Side-chain replacements in a minibinder against a Bacillota effector-binding domain

A surface that mixes hydrophobic side chains with carboxylates poses a chemical problem: a binder must cover the nonpolar groups without leaving the charged ones deprived of both water and partners. The site considered here, on an effector-binding domain-containing protein from Bacillota, presented this mixture to an 88-residue helical minibinder. All structures and changes in binding were predicted by computation, and none was checked experimentally.

Target sequence: MDYIATIKELPKCIVYSKRLTVPNYDAYFDVIPAIGEQVTKKYPDLKCAKPEYCFIRYMDGEYKEKDINIEFCEAVEAMEEDFDDIVFKKMDSVQAVSVMHKGPYSELSKAYAFAFDWIEKNGYTVSDSPRENYIDGIWNKEDPKEWLTELQIPIITK

Starting binder sequence: MTKEEYVEKVEEILKGKIPEENVKELAKELKEDIDNNKLMYEYMRKAREKLKGKIDKKTLKKLQKAMRKYFGNSRLGRYFFYMILDLA

Here is the predicted structure of the unmutated complex.
């Protein structure tokens, strides 16, 4: 797959978030509905942001295959009070390198390698944890070759 | 597909599979939550309670197909898929 890097501004938004350690990549999707249930049970009238924005942040600063520290974030319309291990916070807009990865999640390391090389060569520095936005997956495409993930890496000028 | 068409499809798929009262309740709640732009995880938890152990794999596949067609690649399409995997 040939990768293309673009620069885009990620939106200012209000998110609820939860930090957790998951055993592996597959566990991401198993735990997210439970987080949503936790939030909706406390705030049953909370509304989804428009446009939708839902992502996972990598918190380790390096690629890991197991015991991965992540932060799940979902954009919502309103600030609410923190509860349990759920934090509501405002995310500032930020410039990021965007790379589309078409294919299975096991090949995401290739997208990261391309993105970090592009960032270095083009005079930028990574400024914050990478975000993964899962656009197409097993929920709407049966063939893993057709899955689509946007990698969003916040940057600043060197 | 409109939300009205989707709600009717869900009713059609579930007819005769669970008590009619539960079908009507699920359809009403589905429409209300979509209309109000809710996160909808609680709706799916309630739906799961009413459906678990009561529908077969054929019915589950029909539900998944309808959800895929209506929600597409929205976050609801993503996470609802995982919430219903073990209903049949």
């Amino acid at each position: 797959m040939d990768y293309i890097a673009t620069i885009k501004e990620l939106p200012k938004c209000i998110v609820y978030s939860k930090r957790l350690t998951v055993p592996n990549y597959d566990a991401y999707f198993d735990v997210i509905p439970a987080i949503g249930e936790q939030v909706t049970k406390k705030y049953p009238d909370l509304k989804c942001a428009k446009p939708e924005y839902c992502f996972i942040r990598y918190m380790d600063g390096e690629y890991k295959e197991k015991d991965i520290n992540i932060e799940f974030c979902e954009a919502v319309e309103a600030m609410e009070e923190d509860f349990d291990d759920i934090v509501f916070k405002k995310m500032d807009s930020v410039q990021a390198v965007s790379v589309m990865h078409k294919g299975p999640y096991s090949e995401l390391s290739k997208a990261y390698a391309f993105a970090f090389d592009w960032i270095e060569k083009n005079g930028y520095t990574v400024s914050d944890s990478p975000r993964e936005n899962y656009i197409d997956g097993i929920w709407n495409k049966e063939d893993p070759k057709e899955w689509l993930t946007e990698l969003q890496i916040p940057i600043i000028t060197k | 597909m409109t939300k009205e068409e989707y709600v009717e499809k869900v009713e059609e798929i579930l007819k005769g599979k669970i008590p009619e009262e539960n079908v009507k309740e699920l359809a009403k709640e589905l429409k209300e939550d979509i209309d109000n732009n809710k996160l909808m995880y609680e709706y799916m938890r309630k739906a799961r309670e009413k459906l678990k152990g009561k529908i077969d794999k054929k019915t589950l596949k029909k539900l998944q197909k309808a959800m895929r067609k209506y929600f597409g690649n929205s976050r609801l399409g993503r996470y609802f898929f995982y919430m219903i995997l073990d209903l049949a």

Each design was made from, and compared with, the best sequence so far, termed the reference. Residues belong to the binder unless marked as the target's.

(1) The first design combined R68E/M83A. In the starting binder, R68 in helix 4 formed a salt bridge with target E142, hydrogen-bonded to the backbone of target W139 and touched target N140, while M83 in helix 5 lay against target P33 and E37. Predicted affinity decreased. No reliable binding geometry emerged; repulsion from target E142 and lost methionine packing were both plausible causes.

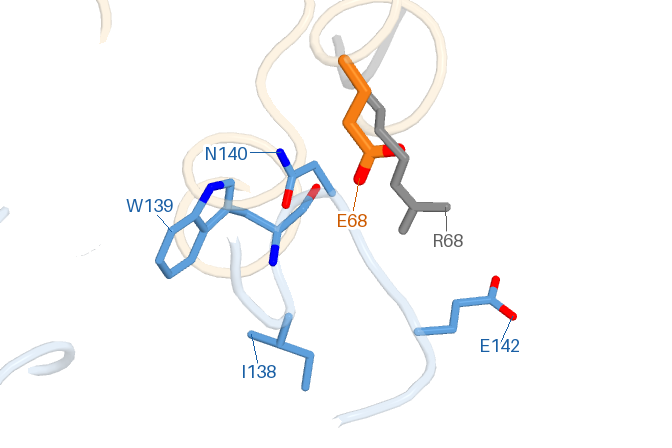
R68E overlaid on the reference pose near target W139, N140 and E142, with the old side chain gray, the new one orange and target residues blue. Throughout, dashed lines are the polar contacts of just the one model drawn; some don't hold up in repeat predictions, and the text doesn't count them.

(2) Y41R replaced a helix 3 tyrosine that rested on target P33, G36, E37 and T40 and hydrogen-bonded to target E74. The replacement was predicted to destabilize the complex. The binder's placement was uncertain, but a flat ring may cover this stretch of target helix better than a flexible cation, despite the acids nearby.

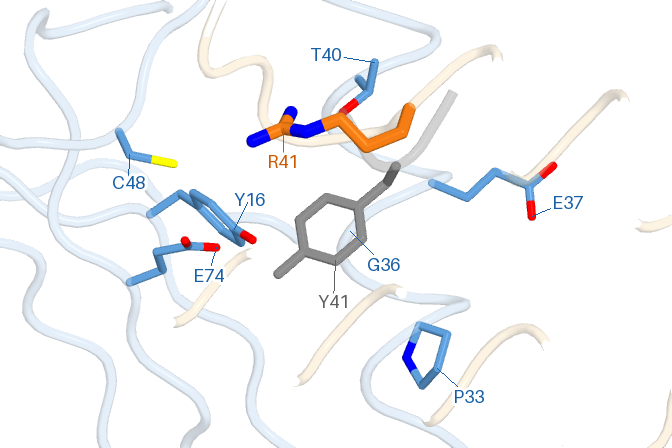
Y41R with target P33, G36, E37, T40 and E74.

(3) R78Q altered a helix 5 arginine that contacted target Y134 and W139 and donated a hydrogen bond to the backbone of the former. A decrease in predicted affinity followed. New contacts could not be assigned reliably; the shorter, neutral glutamine probably lacked the reach and charge suited to these aromatic and acidic surroundings.

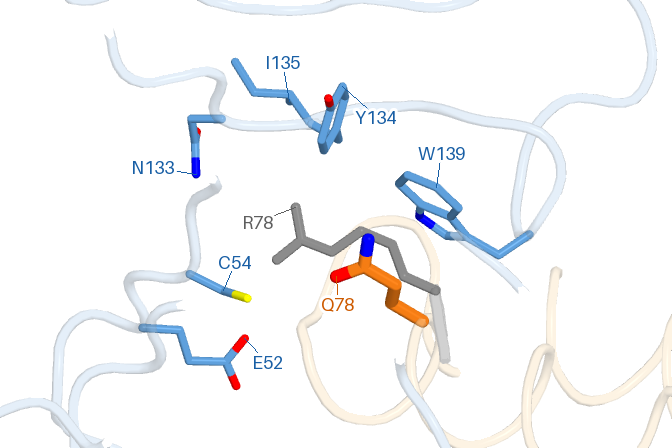
R78Q with target E52, Y134 and W139.

(4) N37E changed a helix 3 asparagine that hydrogen-bonded to the backbone of target C48 and touched target K50. Predicted affinity increased greatly, and this design became the reference. The glutamate instead touched and hydrogen-bonded to target T40. K38 lost its salt bridge to target D45 and L39 left target L46 and C48, whereas R45 gained a salt bridge to target E37, and R68 gained packing against target E142 and a hydrogen bond to the backbone of target I138. The benefit may therefore have come from a reseating of the binder more than from any single bond.

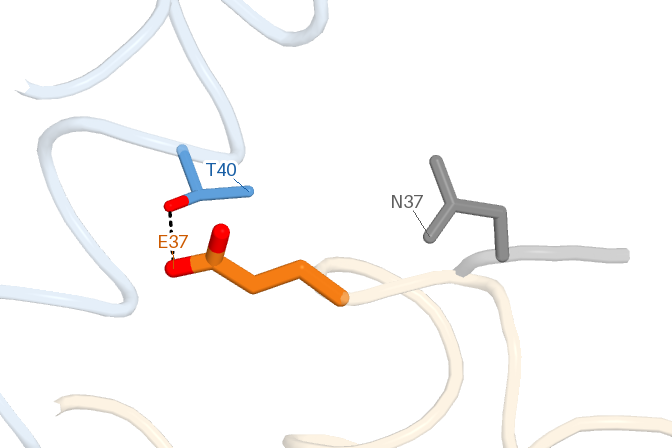
N37E beside target T40, with the earlier binder overlaid on the new pose.

(5) Y79E exchanged a helix 5 tyrosine that touched target I32 and hydrogen-bonded to target E74. The change was predicted to stabilize the complex and was carried forward. E79 lay against target I32 and P33, close to the like charge of target E74, whose salt-bridge partner switched from R75 to R78. N73 lost a hydrogen bond to target N140, and L85 lost contact with target I138. Removing the ring possibly let R78 form an ion pair that outweighed these losses and the repulsion.

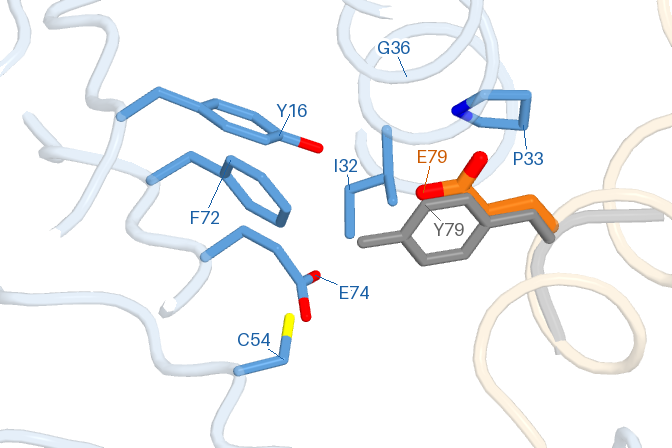
Y79E with target I32, P33 and E74.

(6) R45H/R78A replaced two arginines: R45 in helix 3 paired with target E37, and R78 paired with target E74 while contacting target C54 and W139. Predicted affinity decreased sharply. The complex could not be modelled with confidence. Neither a mostly neutral histidine nor an alanine would be expected to maintain a salt bridge, although their separate costs were unresolved.

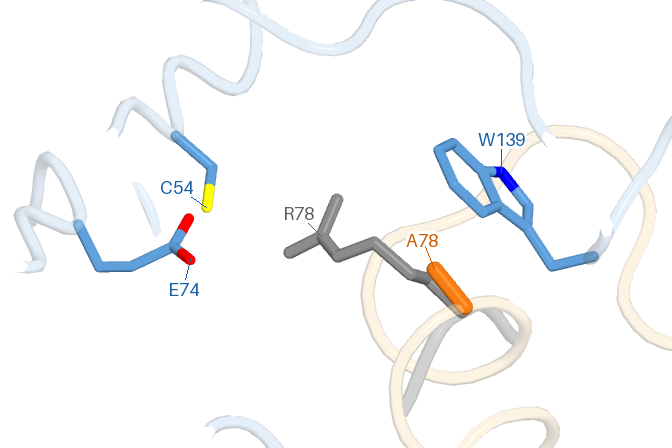
R78A overlaid on the reference pose near target C54, E74 and W139.

(7) F81M/L85V varied two hydrophobic residues, F81 in helix 5 against target I138 and W139, and L85 in the following loop against target F29. Predicted affinity increased, and both replacements joined N37E/Y79E in the reference. M81 kept the partners of phenylalanine, while V85 touched target I138 as well as target F29. A flexible methionine and a compact valine may have fitted this nonpolar patch more closely, but neither could be credited alone.

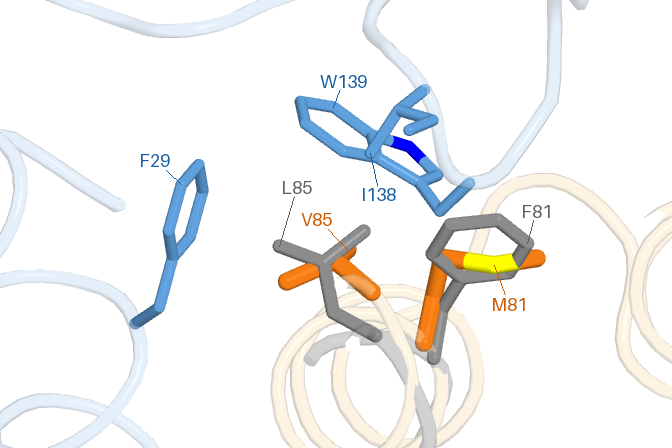
F81M/L85V with target F29, I138 and W139.

(8) R45Q/M81L changed the arginine paired with target E37 and the methionine lying on target I138 and W139. Together they were predicted to destabilize the complex severely. No dependable pose was obtained. Glutamine cannot form the ion pair, and branched leucine may fit less well than methionine, so either could have contributed.

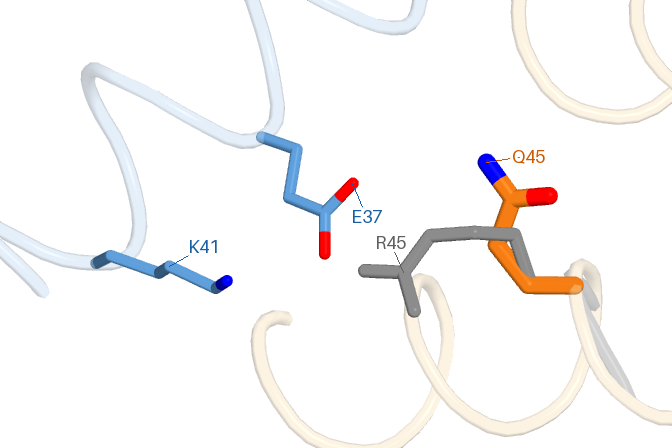
R45Q overlaid on the reference pose near target E37 and K41.

(9) M81I altered only the methionine contacting target I138 and W139. Predicted affinity decreased, and methionine was retained. Isoleucine touched the same two residues, so the contacts did not explain the difference; branching near the backbone perhaps restricted its fit.

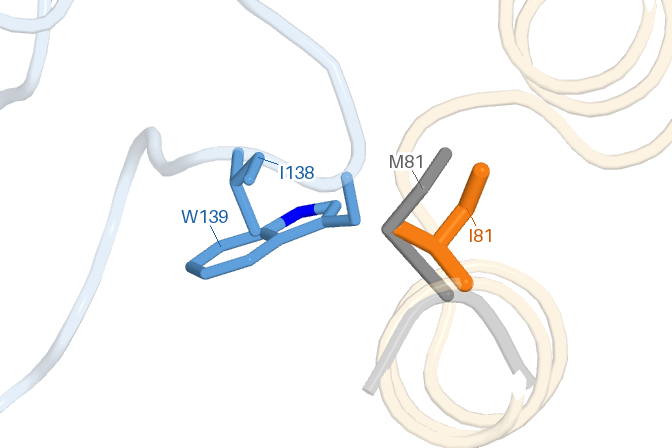
M81I with target I138 and W139.

(10) E79Y returned tyrosine to the position where glutamate touched target I32 and P33 and sat near target E74. The reversion was predicted to destabilize the complex. Tyrosine kept that packing, added target G36 and hydrogen-bonded to target E74, and N73 regained its bond to target N140. However, the salt bridge with target E74 passed from R78 back to R75. This mirrored design 5 and suggested that the arrangement of the arginines mattered more than the extra contacts of the ring.

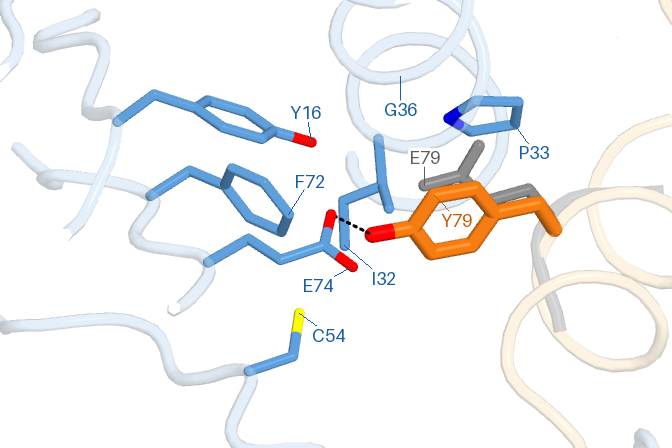
E79Y with target I32, P33, G36 and E74.

(11) R75L/R78K replaced two helix 5 arginines. R75 touched target C48 and E74 and bonded through its backbone to target E52, while R78 contacted target C54 and W139 and paired with target E74. A large decrease in predicted affinity resulted. L75 preserved the contacts at its position, but K78 kept only target W139. Elsewhere, V85 left target F29, E79 no longer lay near target E74, and N73 exchanged packing for a hydrogen bond at target N140. Positive charge alone thus seemed insufficient at position 78, although the loss of charge at 75 may also have counted.

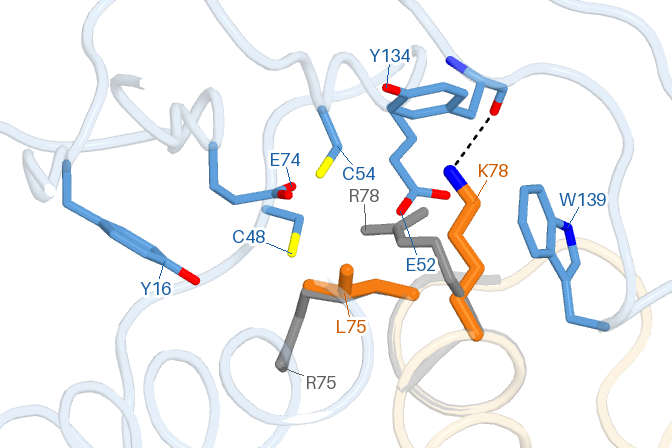
R75L/R78K with target C48, E52, C54, E74 and W139.

(12) R75Y/Y82M changed the arginine beside target C48, E52 and E74, together with a helix 5 tyrosine that touched target F29, I32, P33, I138 and W139. This pair was predicted to destabilize the complex strongly. The binder could not be placed reliably. Methionine may have been unable to span the target's helix and loop as the ring had, but the effect could not be separated from that of R75Y.

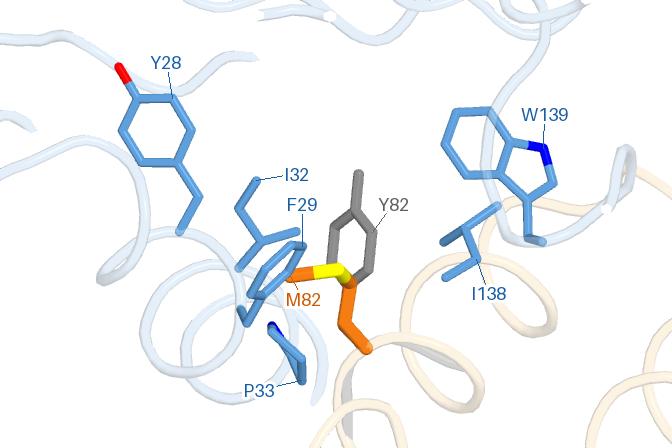
Y82M overlaid on the reference pose near target F29, I32, P33, I138 and W139.

(13) N73T replaced a loop asparagine that hydrogen-bonded to target D136 and W139 and to the backbone of target I135, and also touched target N140. Predicted affinity decreased markedly. Threonine made only a hydrogen bond to target N140. The asparagine amide, with its separate donor and acceptor groups, probably supported a network that a shorter hydroxyl side chain could not reproduce.

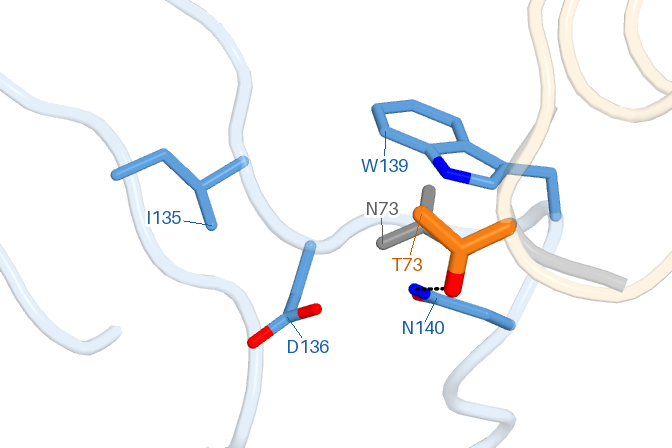
N73T with target I135, D136, W139 and N140.

(14) E42M/R45Y altered two helix 3 residues near target E37, which E42 only grazed and R45 held in a salt bridge. The combination was predicted to destabilize the complex. M42 made no persistent target contact, and Y45 lay against target E37 without offsetting its charge. Loss of the ion pair was the likelier cause, in keeping with designs 6 and 8, though R45 was not replaced alone in any of them.

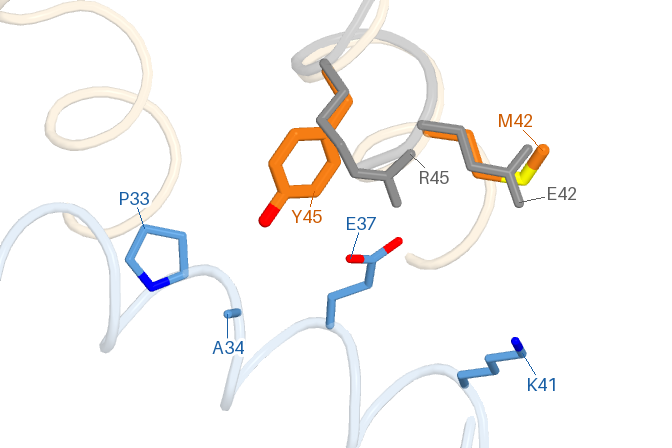
E42M/R45Y with target P33, A34, E37 and K41.

(15) In R68E/S74V, the original arginine bonded to the backbone of target I138 and lay along target W139, N140 and E142, whereas the loop serine made only glancing contact with target E52 and W139. Predicted affinity decreased steeply. As in design 1, the binding geometry was uncertain. A carboxylate at position 68 could not donate the hydrogen bond and might repel target E142, and valine might also have strained the binder's loop.

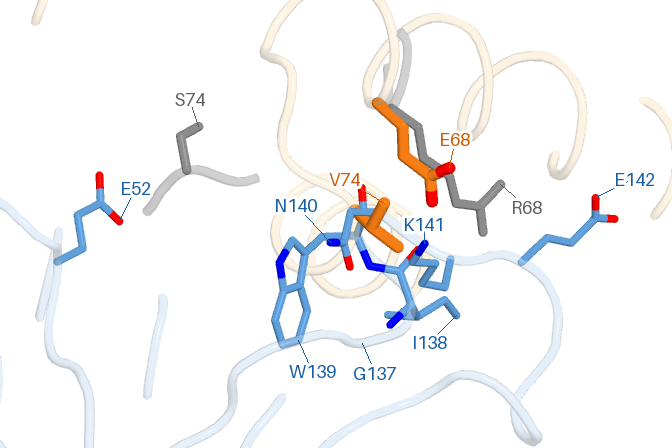
R68E/S74V overlaid on the reference pose near target E52, I138, W139, N140 and E142.

(16) R68F changed only the arginine that engaged target I138, W139, N140 and E142. It was predicted to destabilize the complex greatly. Phenylalanine retained contact with target N140 alone. Because no negative charge was introduced, the result suggested that the hydrogen bonding, reach and positive charge of arginine were valuable in themselves along this loop.

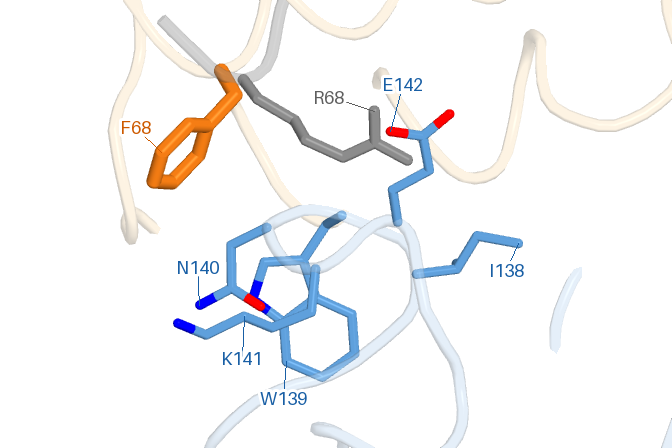
R68F with target I138, W139, N140 and E142.

The best sequence overall was design 7, which carried N37E/Y79E/F81M/L85V. Its interface was modelled with confidence, and its predicted affinity was far above that of the starting binder.

Final binder sequence: MTKEEYVEKVEEILKGKIPEENVKELAKELKEDIDNEKLMYEYMRKAREKLKGKIDKKTLKKLQKAMRKYFGNSRLGREFMYMIVDLA

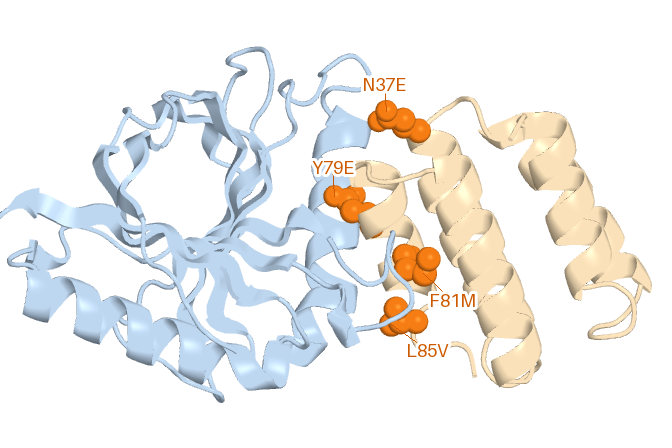
The final complex, with the target pale blue, the binder pale orange and the side chains of N37E/Y79E/F81M/L85V as orange spheres.

For this target, the predictions favored hydrophobic packing flanked by specific polar contacts. The nonpolar patch of target F29, I32, P33, I138 and W139 was best covered by an aromatic Y82, a flexible M81 and a compact V85, supported by M83, while the ring of Y41 lay along the target helix. The favored polar groups were arginines at 45 and 78 to pair with target E37 and E74, another at 75 near target E52 and E74, and an arginine at 68 and an asparagine at 73 to hydrogen-bond with the target segment around W139. Glutamate was preferred at 37 and 79, apparently for its influence on other contacts. The evidence for positions 45, 75, 82, 83 and 85 was less direct, since they changed only in pairs. The predictions disfavored removing the interface arginines, even for lysine at 78, as well as giving up the amide at 73, placing a branched side chain at 81, restoring tyrosine at 79 or losing the rings at 41 and 82.